# Fitting a Helical Minibinder to a Mixed Greasy and Charged Groove

The target is a lumazine-binding protein from bacteria; the chain used here may be one domain of it. The binder is a minibinder of 63 residues, built from three helices and the loops around them. Both the structures and the verdicts below are computed: a model predicts each complex, its interface is scored, and nothing is measured at the bench. Whether any of these designs really binds is unknown.

Target sequence: MSIEEKIEQVIDDLIQTATTYDISKLDNIYHDKLKVVMIDIDDNVNIADKETFKNIFKSKKEAGDPPMNTWAKYHKIDVDGTNAHVLLSRKNNLSGVNQILTLSIDLLFEDNRWQVIREVIFLRPDLE

Starting design: NENEEEIEEKIERFKRFLDNMIKKGQLIPEIAERKLEAKKKRLEDGDDDGDDDVYFVFLLFIF

The two are predicted to dock like this:
């Protein structure tokens, strides 16, 4: 299995884990220094650390929210030594308005596994 | 009561956030109403799942 295929598998696992609110698995996939940056169409920037981001998934689990949409489209996977980058799109409709999320994900190989250390999420309306 | 006043301020902050998202076309009023009622209930039950704009944004759009 190529390194690119391993990276794709990590992100597939992340999507399955996140959309079903598996907090303990999420804790293992995300690096302890994780930062998640969300940028909306007006260029407003919101930044969460690992604990804040996990708590949002926990809140959804405790509220009994149904699983989130699992749709994803990979655009590019780049590997450079112990660093990797994935560019992909996701969709959701959590606000009642269809949204496209373009995610730039950085991974680090540490502790003999690939861990997600940064997500930058560009949020925009789905015009289609 | 200090606790009641604090709860009212948190509800008002969240309501202003939701109203702004509706104004921007990023949230429909039906969903906003449900979110506001859920927030009120959590605060009444003594649960606090966050009260700043960062938390609110991720709650609506997360992943």
């Amino acid at each position: 299995m190529s390194i690119e295929e391993k990276i794709e598998q990590v992100i597939d696992d992340l999507i399955q884990t996140a959309t079903t609110y598996d907090i303990s698995k999420l804790d293992n996939i995300y690096h302890d220094k994780l930062k998640v940056v969300m940028i909306d169409i007006d260029d407003n920037v919101n930044i969460a650390d690992k604990e804040t981001f996990k708590n949002i998934f926990k809140s959804k689990k405790e509220a009994g929210d149904p699983p989130m949409n699992t749709w994803a489209k990979y655009h590019k996977i780049d590997v450079d030594g112990t660093n990797a980058h994935v560019l992909l799109s996701r969709k959701n409709n959590l606000s009642g308005v269809n949204q496209i999320l373009t995610l730039s994900i950085d991974l680090l190989f540490e502790d003999n596994r690939w861990q997600v250390i940064r997500e930058v999420i560009f949020l925009r309306p789905d015009l289609e | 009561n200090e606790n009641e006043e604090e709860i009212e301020e948190k509800i008002e902050r969240f309501k202003r956030f939701l109203d702004n998202m509706i104004k921007k076309g990023q949230l429909i009023p039906e969903i906003a109403e449900r979110k506001l009622e859920a927030k009120k209930k959590r605060l009444e039950d003594g649960d606090d799942d966050g009260d700043d704009d960062v938390y609110f944004v991720f709650l609506l759009f997360i992943f």

The site poses a chemical problem with two halves. Its center is greasy, lined by target residues such as Val36, Met38, Phe53, Ile56, Phe57 and Leu123, and it calls for side chains that shed water and fill space. Around that center lie charged and polar target residues: Asp42, Lys60, Glu62, Asp65, Asn92 and Ser95. A binder has to bury hydrophobic surface in the middle while keeping its charges compatible at the edge.

The starting binder addresses the greasy part with its third helix and the tail after it, where Phe58, Phe61, Ile62 and Phe63 sit. The loop after its first helix, Gln26 to Ile28, runs along the target's Ser95 and Gly96. Each mutant below is compared with the reference, meaning the best design so far.

## 1. Phe61Trp

Phe61 lies near the end of the binder's third helix. Replacing it with tryptophan is predicted to impair binding, so the starting design remains the reference. Phenylalanine rests against the target's Met38, Ser95, Gln99 and Leu123. The model cannot place the tryptophan with confidence, so its contacts are unknown. One plausible reading is that the bulkier ring doesn't fit the space that phenylalanine fills.

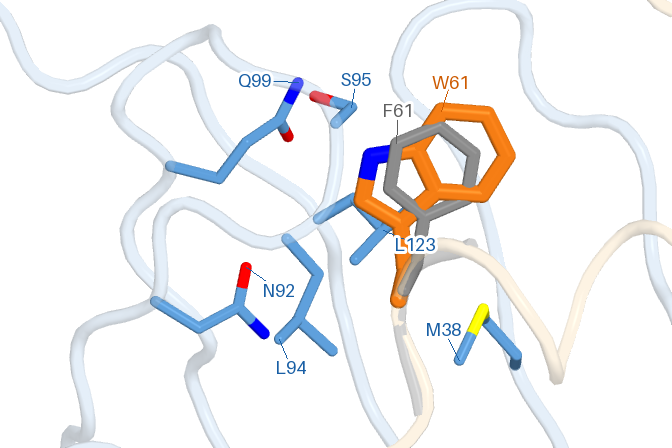
Close-up of Phe61Trp, with the old side chain in gray, the new one in orange, and the target's Met38, Asn92, Leu94, Ser95, Gln99 and Leu123 in blue. Throughout, dashed lines are the polar contacts of just the one model drawn; a bond that most other predictions lack is treated as absent in the text.

## 2. Val54Phe

Val54 opens the binder's third helix. With phenylalanine here, computed binding goes down, and the reference is unchanged. Valine sits against the target's Asn46; the phenylalanine loses that contact and only grazes the target's Ile47. Binder Val57 picks up the target's Met38, but this doesn't rescue the mutant. The larger ring probably finds too little room or too little greasy surface beside a polar asparagine.

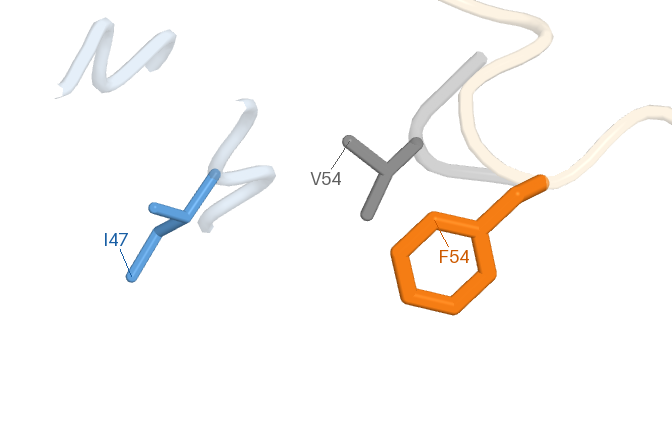
Close-up of Val54Phe, with the old binder laid onto the new pose and the target's Ile47 drawn.

## 3. Phe61Gln

This mutant returns to position 61 with a polar side chain. The substitution is predicted to be damaging, and the starting design is still the reference. Glutamine keeps contact with the target's Met38 and Leu123 but gives up Ser95 and Gln99. Nearby, the backbone of binder Ile62 gains a hydrogen bond to the target's Asn92, while that of Phe63 loses one to the same residue. The likely cost is the exchange of a greasy aromatic ring for a polar chain against Met38 and Leu123.

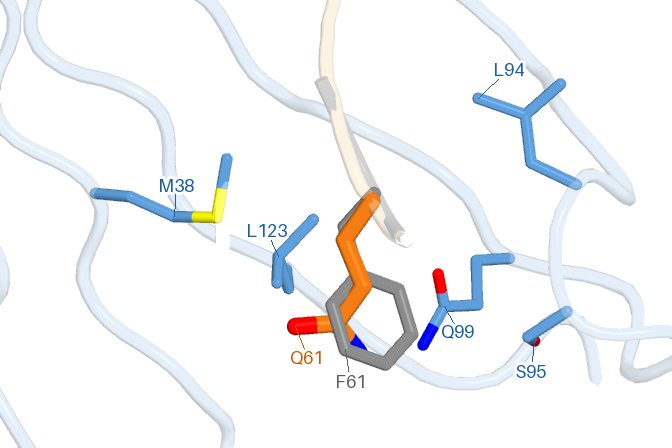
Close-up of Phe61Gln, with the target's Met38, Leu94, Ser95, Gln99 and Leu123.

## 4. Ile28Leu

Ile28 is in the loop between the binder's first two helices. Leucine is predicted to be tolerated here: computed binding stays about level, and the reference is kept as it was. The backbone-to-backbone hydrogen bond with the target's Ser95 persists, as does the contact with Gly96, and leucine also reaches Val97. Since the two side chains are equally greasy and alike in size, a neutral result is unsurprising.

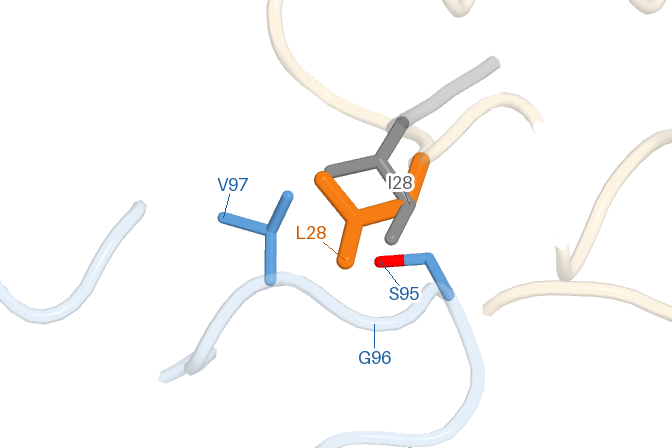
Close-up of Ile28Leu, with the target's Ser95, Gly96 and Val97.

## 5. Gly25Ile

Gly25 sits at the start of that same loop. Isoleucine in its place is predicted to be severely damaging, and the reference stands. Glycine makes only a glancing contact with the target's Val97, so little is lost directly, and the new side chain has no reliable predicted position. Glycine is the smallest and most flexible residue, so a bulky branched one may disturb the loop itself. That is an inference; the contacts alone don't explain so large a drop.

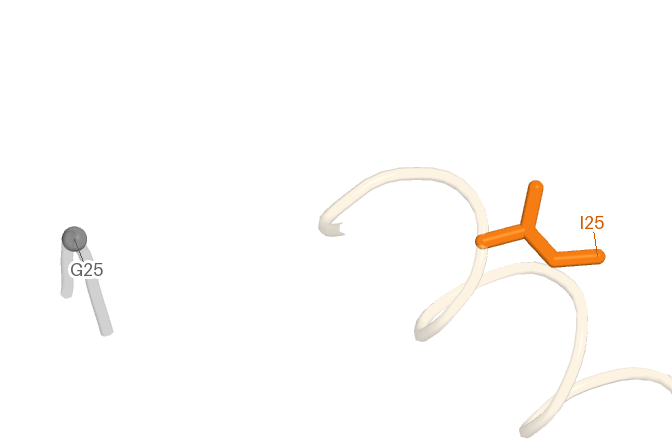
Close-up of Gly25Ile, with the mutant laid onto the earlier design's pose and no target residue close enough to be drawn.

## 6. Ile62Pro

Ile62 is in the tail that follows the binder's third helix. Proline is predicted to improve binding here, and this mutant becomes the new reference. Isoleucine touches the target's Phe53, Ile56, Phe57, Lys60 and Met68. Proline keeps the last three, adds Leu94, and lets go of Phe53 and Ile56. Elsewhere, binder Tyr55 gains the target's Asn55 and binder Val57 gains Met38. Proline's rigidity may help hold the tail in place, though the contacts don't prove it.

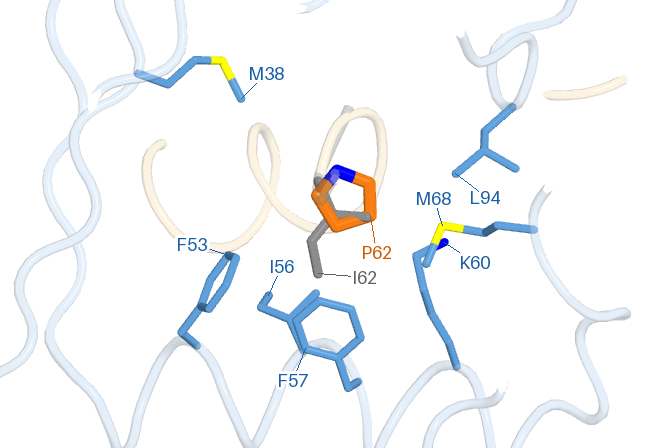
Close-up of Ile62Pro, with the target's Met38, Phe53, Ile56, Phe57, Lys60, Met68 and Leu94.

## 7. Lys35Arg

Lys35 is on the binder's second helix, between an attractive and a repulsive neighbor: it forms a salt bridge with the target's Asp65 and lies close to the like-charged Lys60. Changing it to arginine is predicted to be advantageous, and Arg35 is carried forward. The listed contacts are the same before and after, so they don't account for the gain. Arginine spreads its positive charge over a broader group, which may suit the pairing with Asp65.

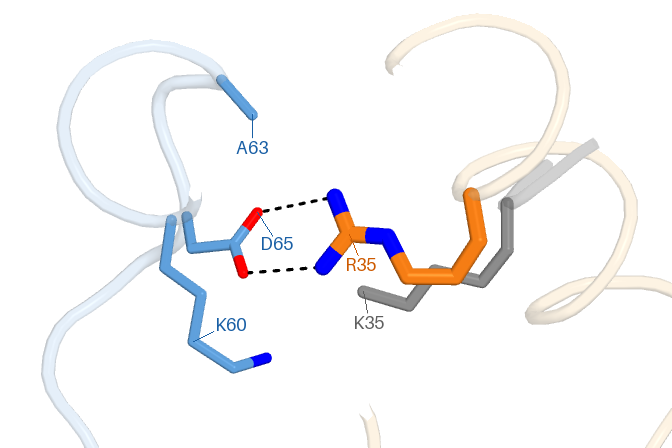
Close-up of Lys35Arg, with the target's Lys60, Ala63 and Asp65.

## 8. Leu27Pro

Leu27 is in the middle of the first loop, against the target's Ser95. With proline, computed binding falls sharply, and the reference doesn't change. The proline has no dependable predicted position, so its contacts can't be compared with leucine's. Proline restricts the backbone and can't donate a backbone hydrogen bond, and either trait could upset a loop that meets the target through its backbone on both sides of this position.

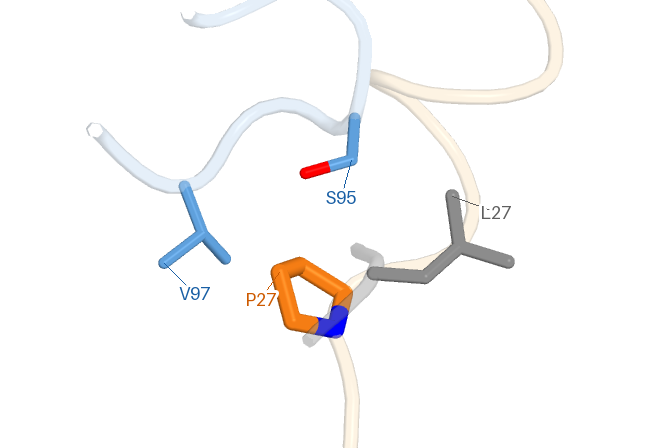
Close-up of Leu27Pro, with the mutant laid onto the earlier design's pose and the target's Ser95 and Val97 drawn.

## 9. Asp45Lys + Val54Ala

One substitution reverses a charge on the binder's second helix; the other trims the first residue of the third. Together they are predicted to improve binding, and both enter the reference. Neither Asp45 nor Lys45 holds a lasting contact with the target, while Ala54 still rests against Asn46 as valine did. Around them, binder Lys24 gains a salt bridge with the target's Asp42, Gln26 reaches Ile41, and Tyr55 trades Asn55 for Thr52; Val57 loses Met38. A positive charge may suit this acidic edge of the target, but the pair doesn't reveal which substitution helps.

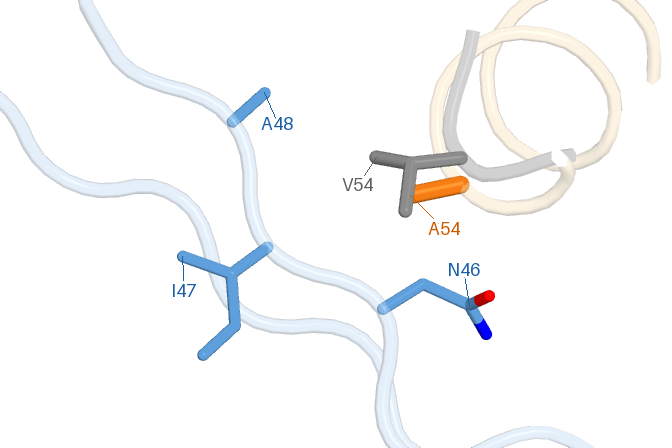
Close-up of Val54Ala, with the target's Asn46, Ile47 and Ala48.

## 10. Leu27Ala + Ile28Thr + Lys40Arg + Pro62Ala

Two of these substitutions fall in the first loop, one on the second helix and one in the tail. The combination is predicted to be advantageous, and all four are carried forward. Ala27 touches the target's Ser95 and Val97 only lightly, whereas Thr28 keeps both the backbone bond to Ser95 and the contact with Gly96. Position 40 has no lasting target contact with either residue. Ala62 swaps proline's firm contacts for light ones spread over Met38, Phe53, Lys60, Met68, Leu94 and Ile121.

Other parts of the binder move closer: Val57 regains the target's Met38, Leu60 meets Ser95, and the backbone of Phe61 bonds to Asn92. Smaller side chains may let the binder settle nearer, but the credit can't be divided among the four.

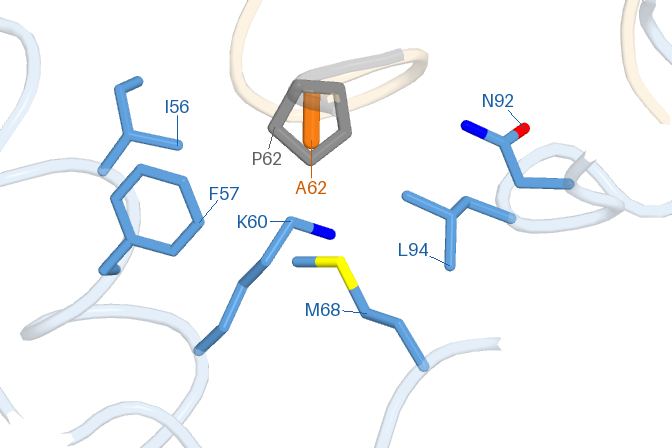
Close-up of Pro62Ala, with the target's Ile56, Phe57, Lys60, Met68, Asn92 and Leu94.

## 11. Gln26Arg + Leu59Asp

Gln26 is in the first loop, and Leu59 is on the third helix. Changing both is predicted to impair binding, so the reference stays put. Each new side chain finds a charged partner: Arg26 a salt bridge with the target's Asp40, Asp59 one with Lys60. The backbone bonds of both positions, to Ser95 and Lys60, survive. What disappears is leucine's contact with the target's Ile56, along with hydrogen bonds from binder Arg42 and Tyr55 to Asn55. Perhaps the new charge pairs don't repay the lost greasy contact, but the pair leaves open which substitution does the harm.

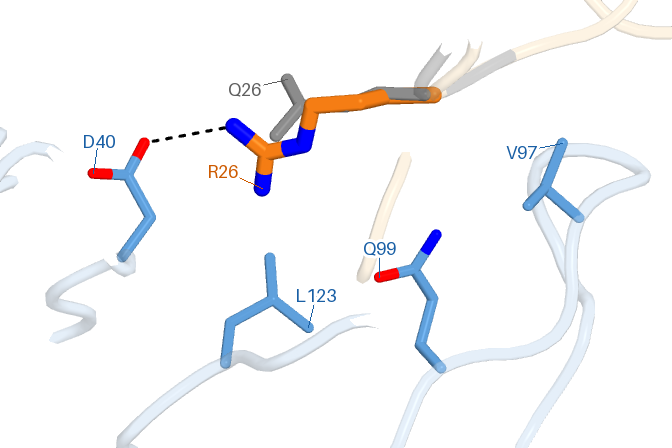
Close-up of Gln26Arg, with the target's Asp40, Val97, Gln99 and Leu123.

## 12. Lys24Thr + Ala54Ser + Leu59Ile + Leu60Phe

These four substitutions touch the first helix and three positions on the third. Together they are predicted to be strongly damaging, and none is kept. Thr24 loses lysine's light contact with the target's Asp42 and Asn44. Ser54 actually gains a hydrogen bond to Asn46, Ile59 keeps leucine's contacts with Ile56 and Lys60, and Phe60 still meets Ser95. Elsewhere, Val57 loses Met38 and the backbone of Phe61 loses its bond to Asn92. These modest changes don't explain the size of the drop, and no single substitution can be blamed.

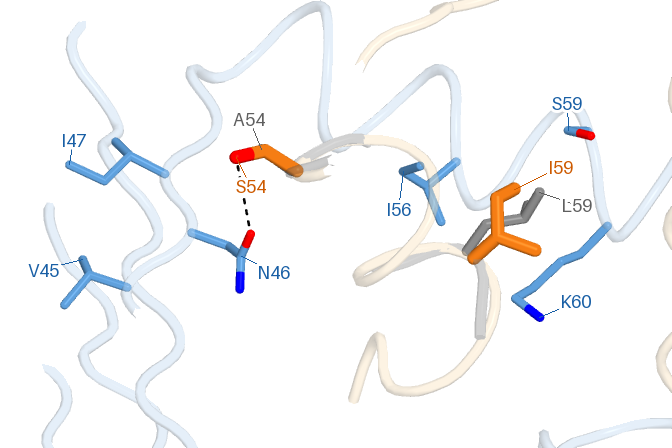
Close-up of Leu59Ile and Ala54Ser, with the target's Val45, Asn46, Ile47, Ile56, Ser59 and Lys60.

## 13. Lys45Ile + Asp48Trp + Tyr55Leu + Phe61Leu

Here the second helix, the loop after it and two aromatic positions on the third helix all change. Computed binding goes down by a wide margin, and the reference holds. In the reference, Lys45 lies loosely near the target's Glu62, the backbone of Asp48 bonds to Asn55, Tyr55 bonds to Asn55 and rests on Thr52 and Ile56, and Phe61 fills its place by Met38 and Leu123. None of the four replacements has a trustworthy predicted position. Losing two aromatic rings and a positive charge could all contribute, in shares that can't be separated.

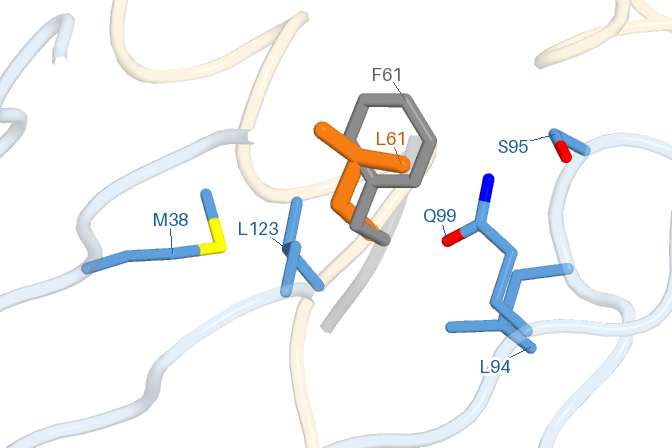
Close-up of Phe61Leu, with the target's Met38, Leu94, Ser95, Gln99 and Leu123.

## 14. Leu59Asp

This mutant tests aspartate at position 59 alone. The substitution is predicted to be damaging, and leucine stays in the reference. The backbone bond to the target's Lys60 remains, but contact with Ile56 is gone, and this time no salt bridge with Lys60 appears. Binder Arg42 and Asp48 also lose hydrogen bonds to the target's Asn55, and Ala54 loses Asn46. A charged side chain is a poor substitute for a greasy one beside isoleucine, which is the likeliest reason. The result also shows that this substitution is enough to cause a loss without Gln26Arg.

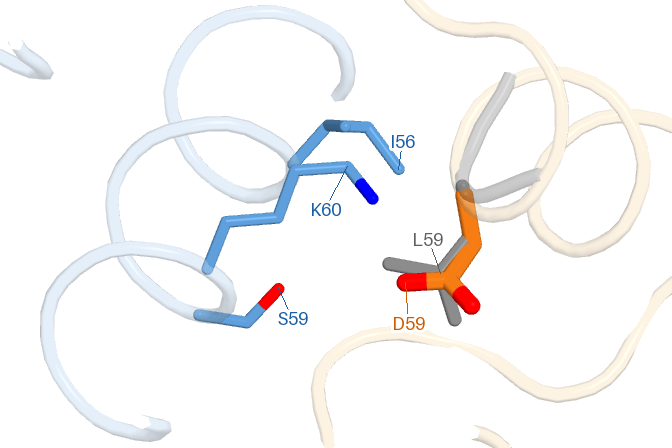
Close-up of Leu59Asp, with the target's Ile56, Ser59 and Lys60.

## 15. Asp47Val + Val57Ala

Asp47 is in the loop before the third helix, close to the like-charged Glu62 of the target; Val57 is on that helix. The two substitutions are predicted to be tolerated together, with no real change, and the reference is retained. Val47 makes no lasting contact, and Ala57 touches Met38 and Asn46 more lightly than valine does. Gln26 gains the target's Ile41 and Asp42, and Asp49 gains Asn55, while Arg42, Asp48 and Tyr55 all lose bonds to Asn55. Gains and losses may simply offset each other.

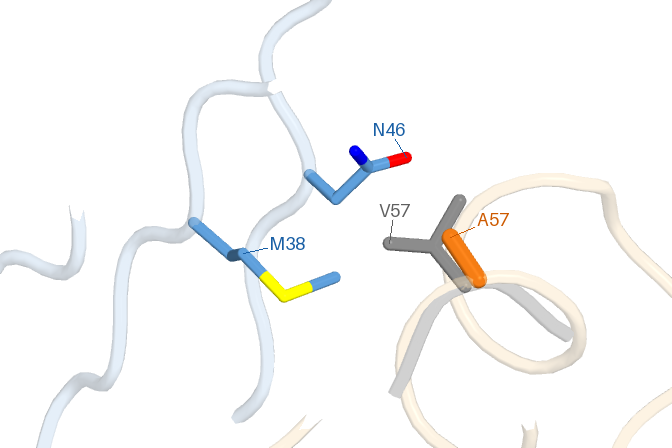
Close-up of Val57Ala, with the target's Met38 and Asn46.

## 16. Gln26Arg

Now arginine at position 26 is tried by itself. It is predicted to be neutral, and glutamine remains in the reference. Arg26 forms a salt bridge with the target's Asp40, and the backbone bond to Ser95 is intact. An added charge pair might be expected to help, yet none of that shows in the prediction; the cost of stripping water from both charges may cancel the benefit.

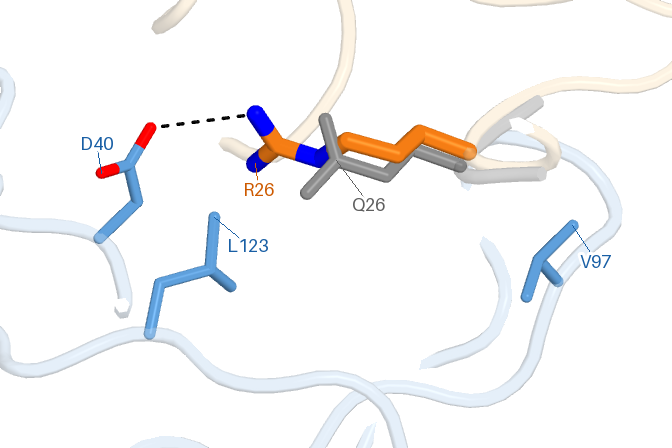
Close-up of Gln26Arg, with the target's Asp40, Val97 and Leu123.

## 17. Leu59Asp + Ala62Pro

This mutant joins aspartate at 59 to a return of proline at 62. The pair is predicted to be severely damaging, and neither is adopted. Asp59 again loses the target's Ile56, and Pro62 recovers firm contacts with Phe57, Lys60, Met68 and Leu94. Bonds from binder Arg42, Asp48 and Tyr55 to Asn55 vanish. The drop is larger than with Leu59Asp alone, which suggests that proline no longer suits position 62 in this context, even though it makes more contact than alanine.

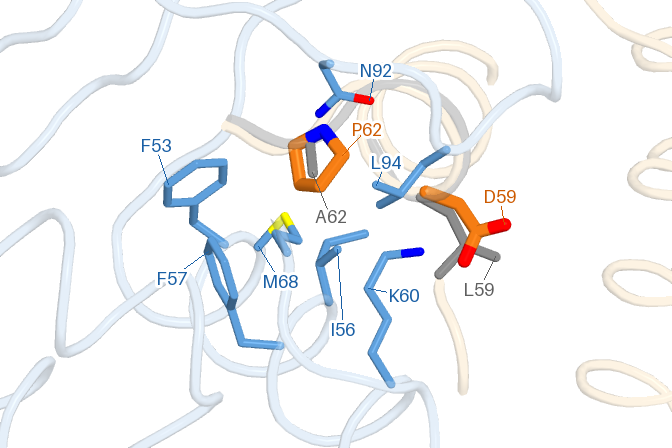
Close-up of Ala62Pro and Leu59Asp, with the target's Phe53, Ile56, Phe57, Lys60, Met68, Asn92 and Leu94.

## 18. Arg35Val

Arg35 is the second-helix residue paired with the target's Asp65. Valine here is predicted to impair binding, and arginine keeps its place. The salt bridge goes, and valine makes no lasting contact of its own. Binder Arg42 also loses its links to the target's Asn55, Ser59 and Glu62, while small gains by Asn20, Lys24 and Gln26 near Asp42 and Ile41 don't compensate. An uncharged side chain can't answer Asp65, which probably accounts for much of the loss.

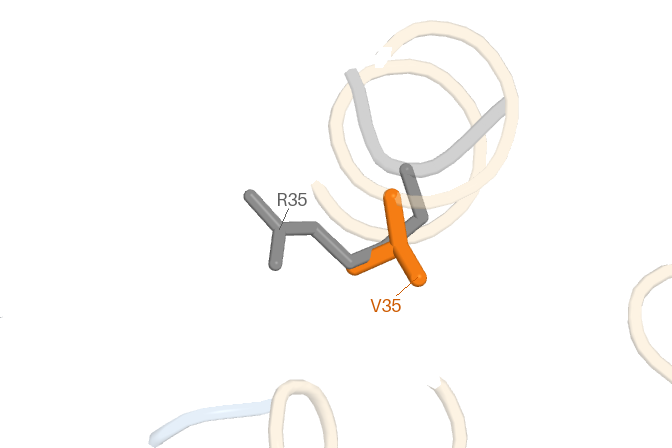
Close-up of Arg35Val, with the old binder laid onto the new pose and no target residue close enough to be drawn.

## 19. Val57Ala

Finally, alanine at position 57 is tested alone. The substitution is predicted to be tolerated, leaving computed binding about where it was, and valine is kept. Contact with the target's Met38 and Asn46 thins. In exchange, Gln26 reaches Ile41 and Asp42, and Leu60 gains a backbone-to-backbone bond with Ser95. Valine's extra bulk seems to matter little here.

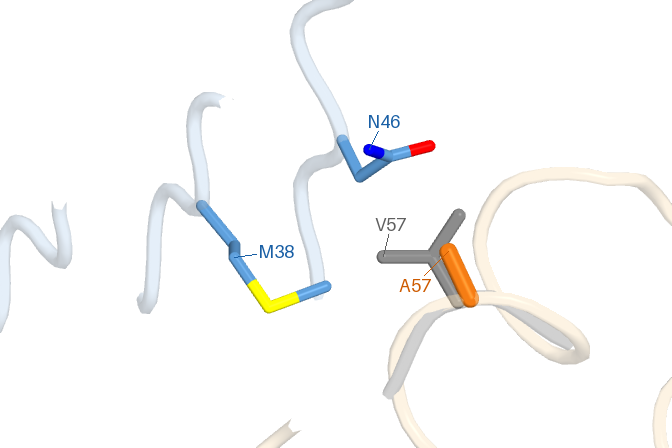
Close-up of Val57Ala, with the target's Met38 and Asn46.

## The best design

The best design is the reference set by the four-substitution mutant in section 10. Relative to the start it carries Leu27Ala, Ile28Thr, Lys35Arg, Lys40Arg, Asp45Lys, Val54Ala and Ile62Ala, and its predicted binding is far better.

Final design: NENEEEIEEKIERFKRFLDNMIKKGQATPEIAERRLEAKRKRLEKGDDDGDDDAYFVFLLFAF

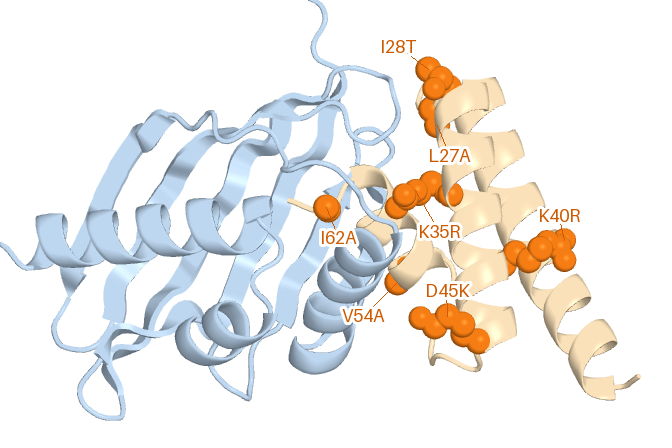
The whole final complex, with the target in pale blue, the binder in pale orange, and the side chains that differ from the start shown as orange spheres.

## What this target wants from a binder

The predictions favor a greasy third helix. At binder position 61, phenylalanine outperforms both tryptophan and glutamine against the target's Met38 and Leu123; leucine fails only in a group, so its own effect is unknown. Position 59 favors leucine beside Ile56, and aspartate is worth avoiding there. Phe58 and Phe63 reach deep among greasy target residues but are never varied, so their importance is inferred from contacts alone.

Small side chains look better at the margins. Phenylalanine is unfavorable at position 54, while alanine there belongs to an improved pair. Position 57 accepts valine or alanine. At position 62, proline improves on isoleucine, and alanine arrives with a further gain, though in company.

At the charged edge, position 35 favors a positive side chain facing Asp65, with arginine preferred to lysine and valine unfavorable. Lysine at 45 comes with a gain, but its share is unproven. A new salt bridge isn't automatically useful, as arginine at 26 shows.

The first loop favors glycine at 25 and warns against proline at 27. Position 28 is more forgiving, provided that the backbone bond to Ser95 is kept. Overall, the predictions favor filling the greasy center with well-sized side chains, matching charge at the rim, and leaving the loop free to follow the target.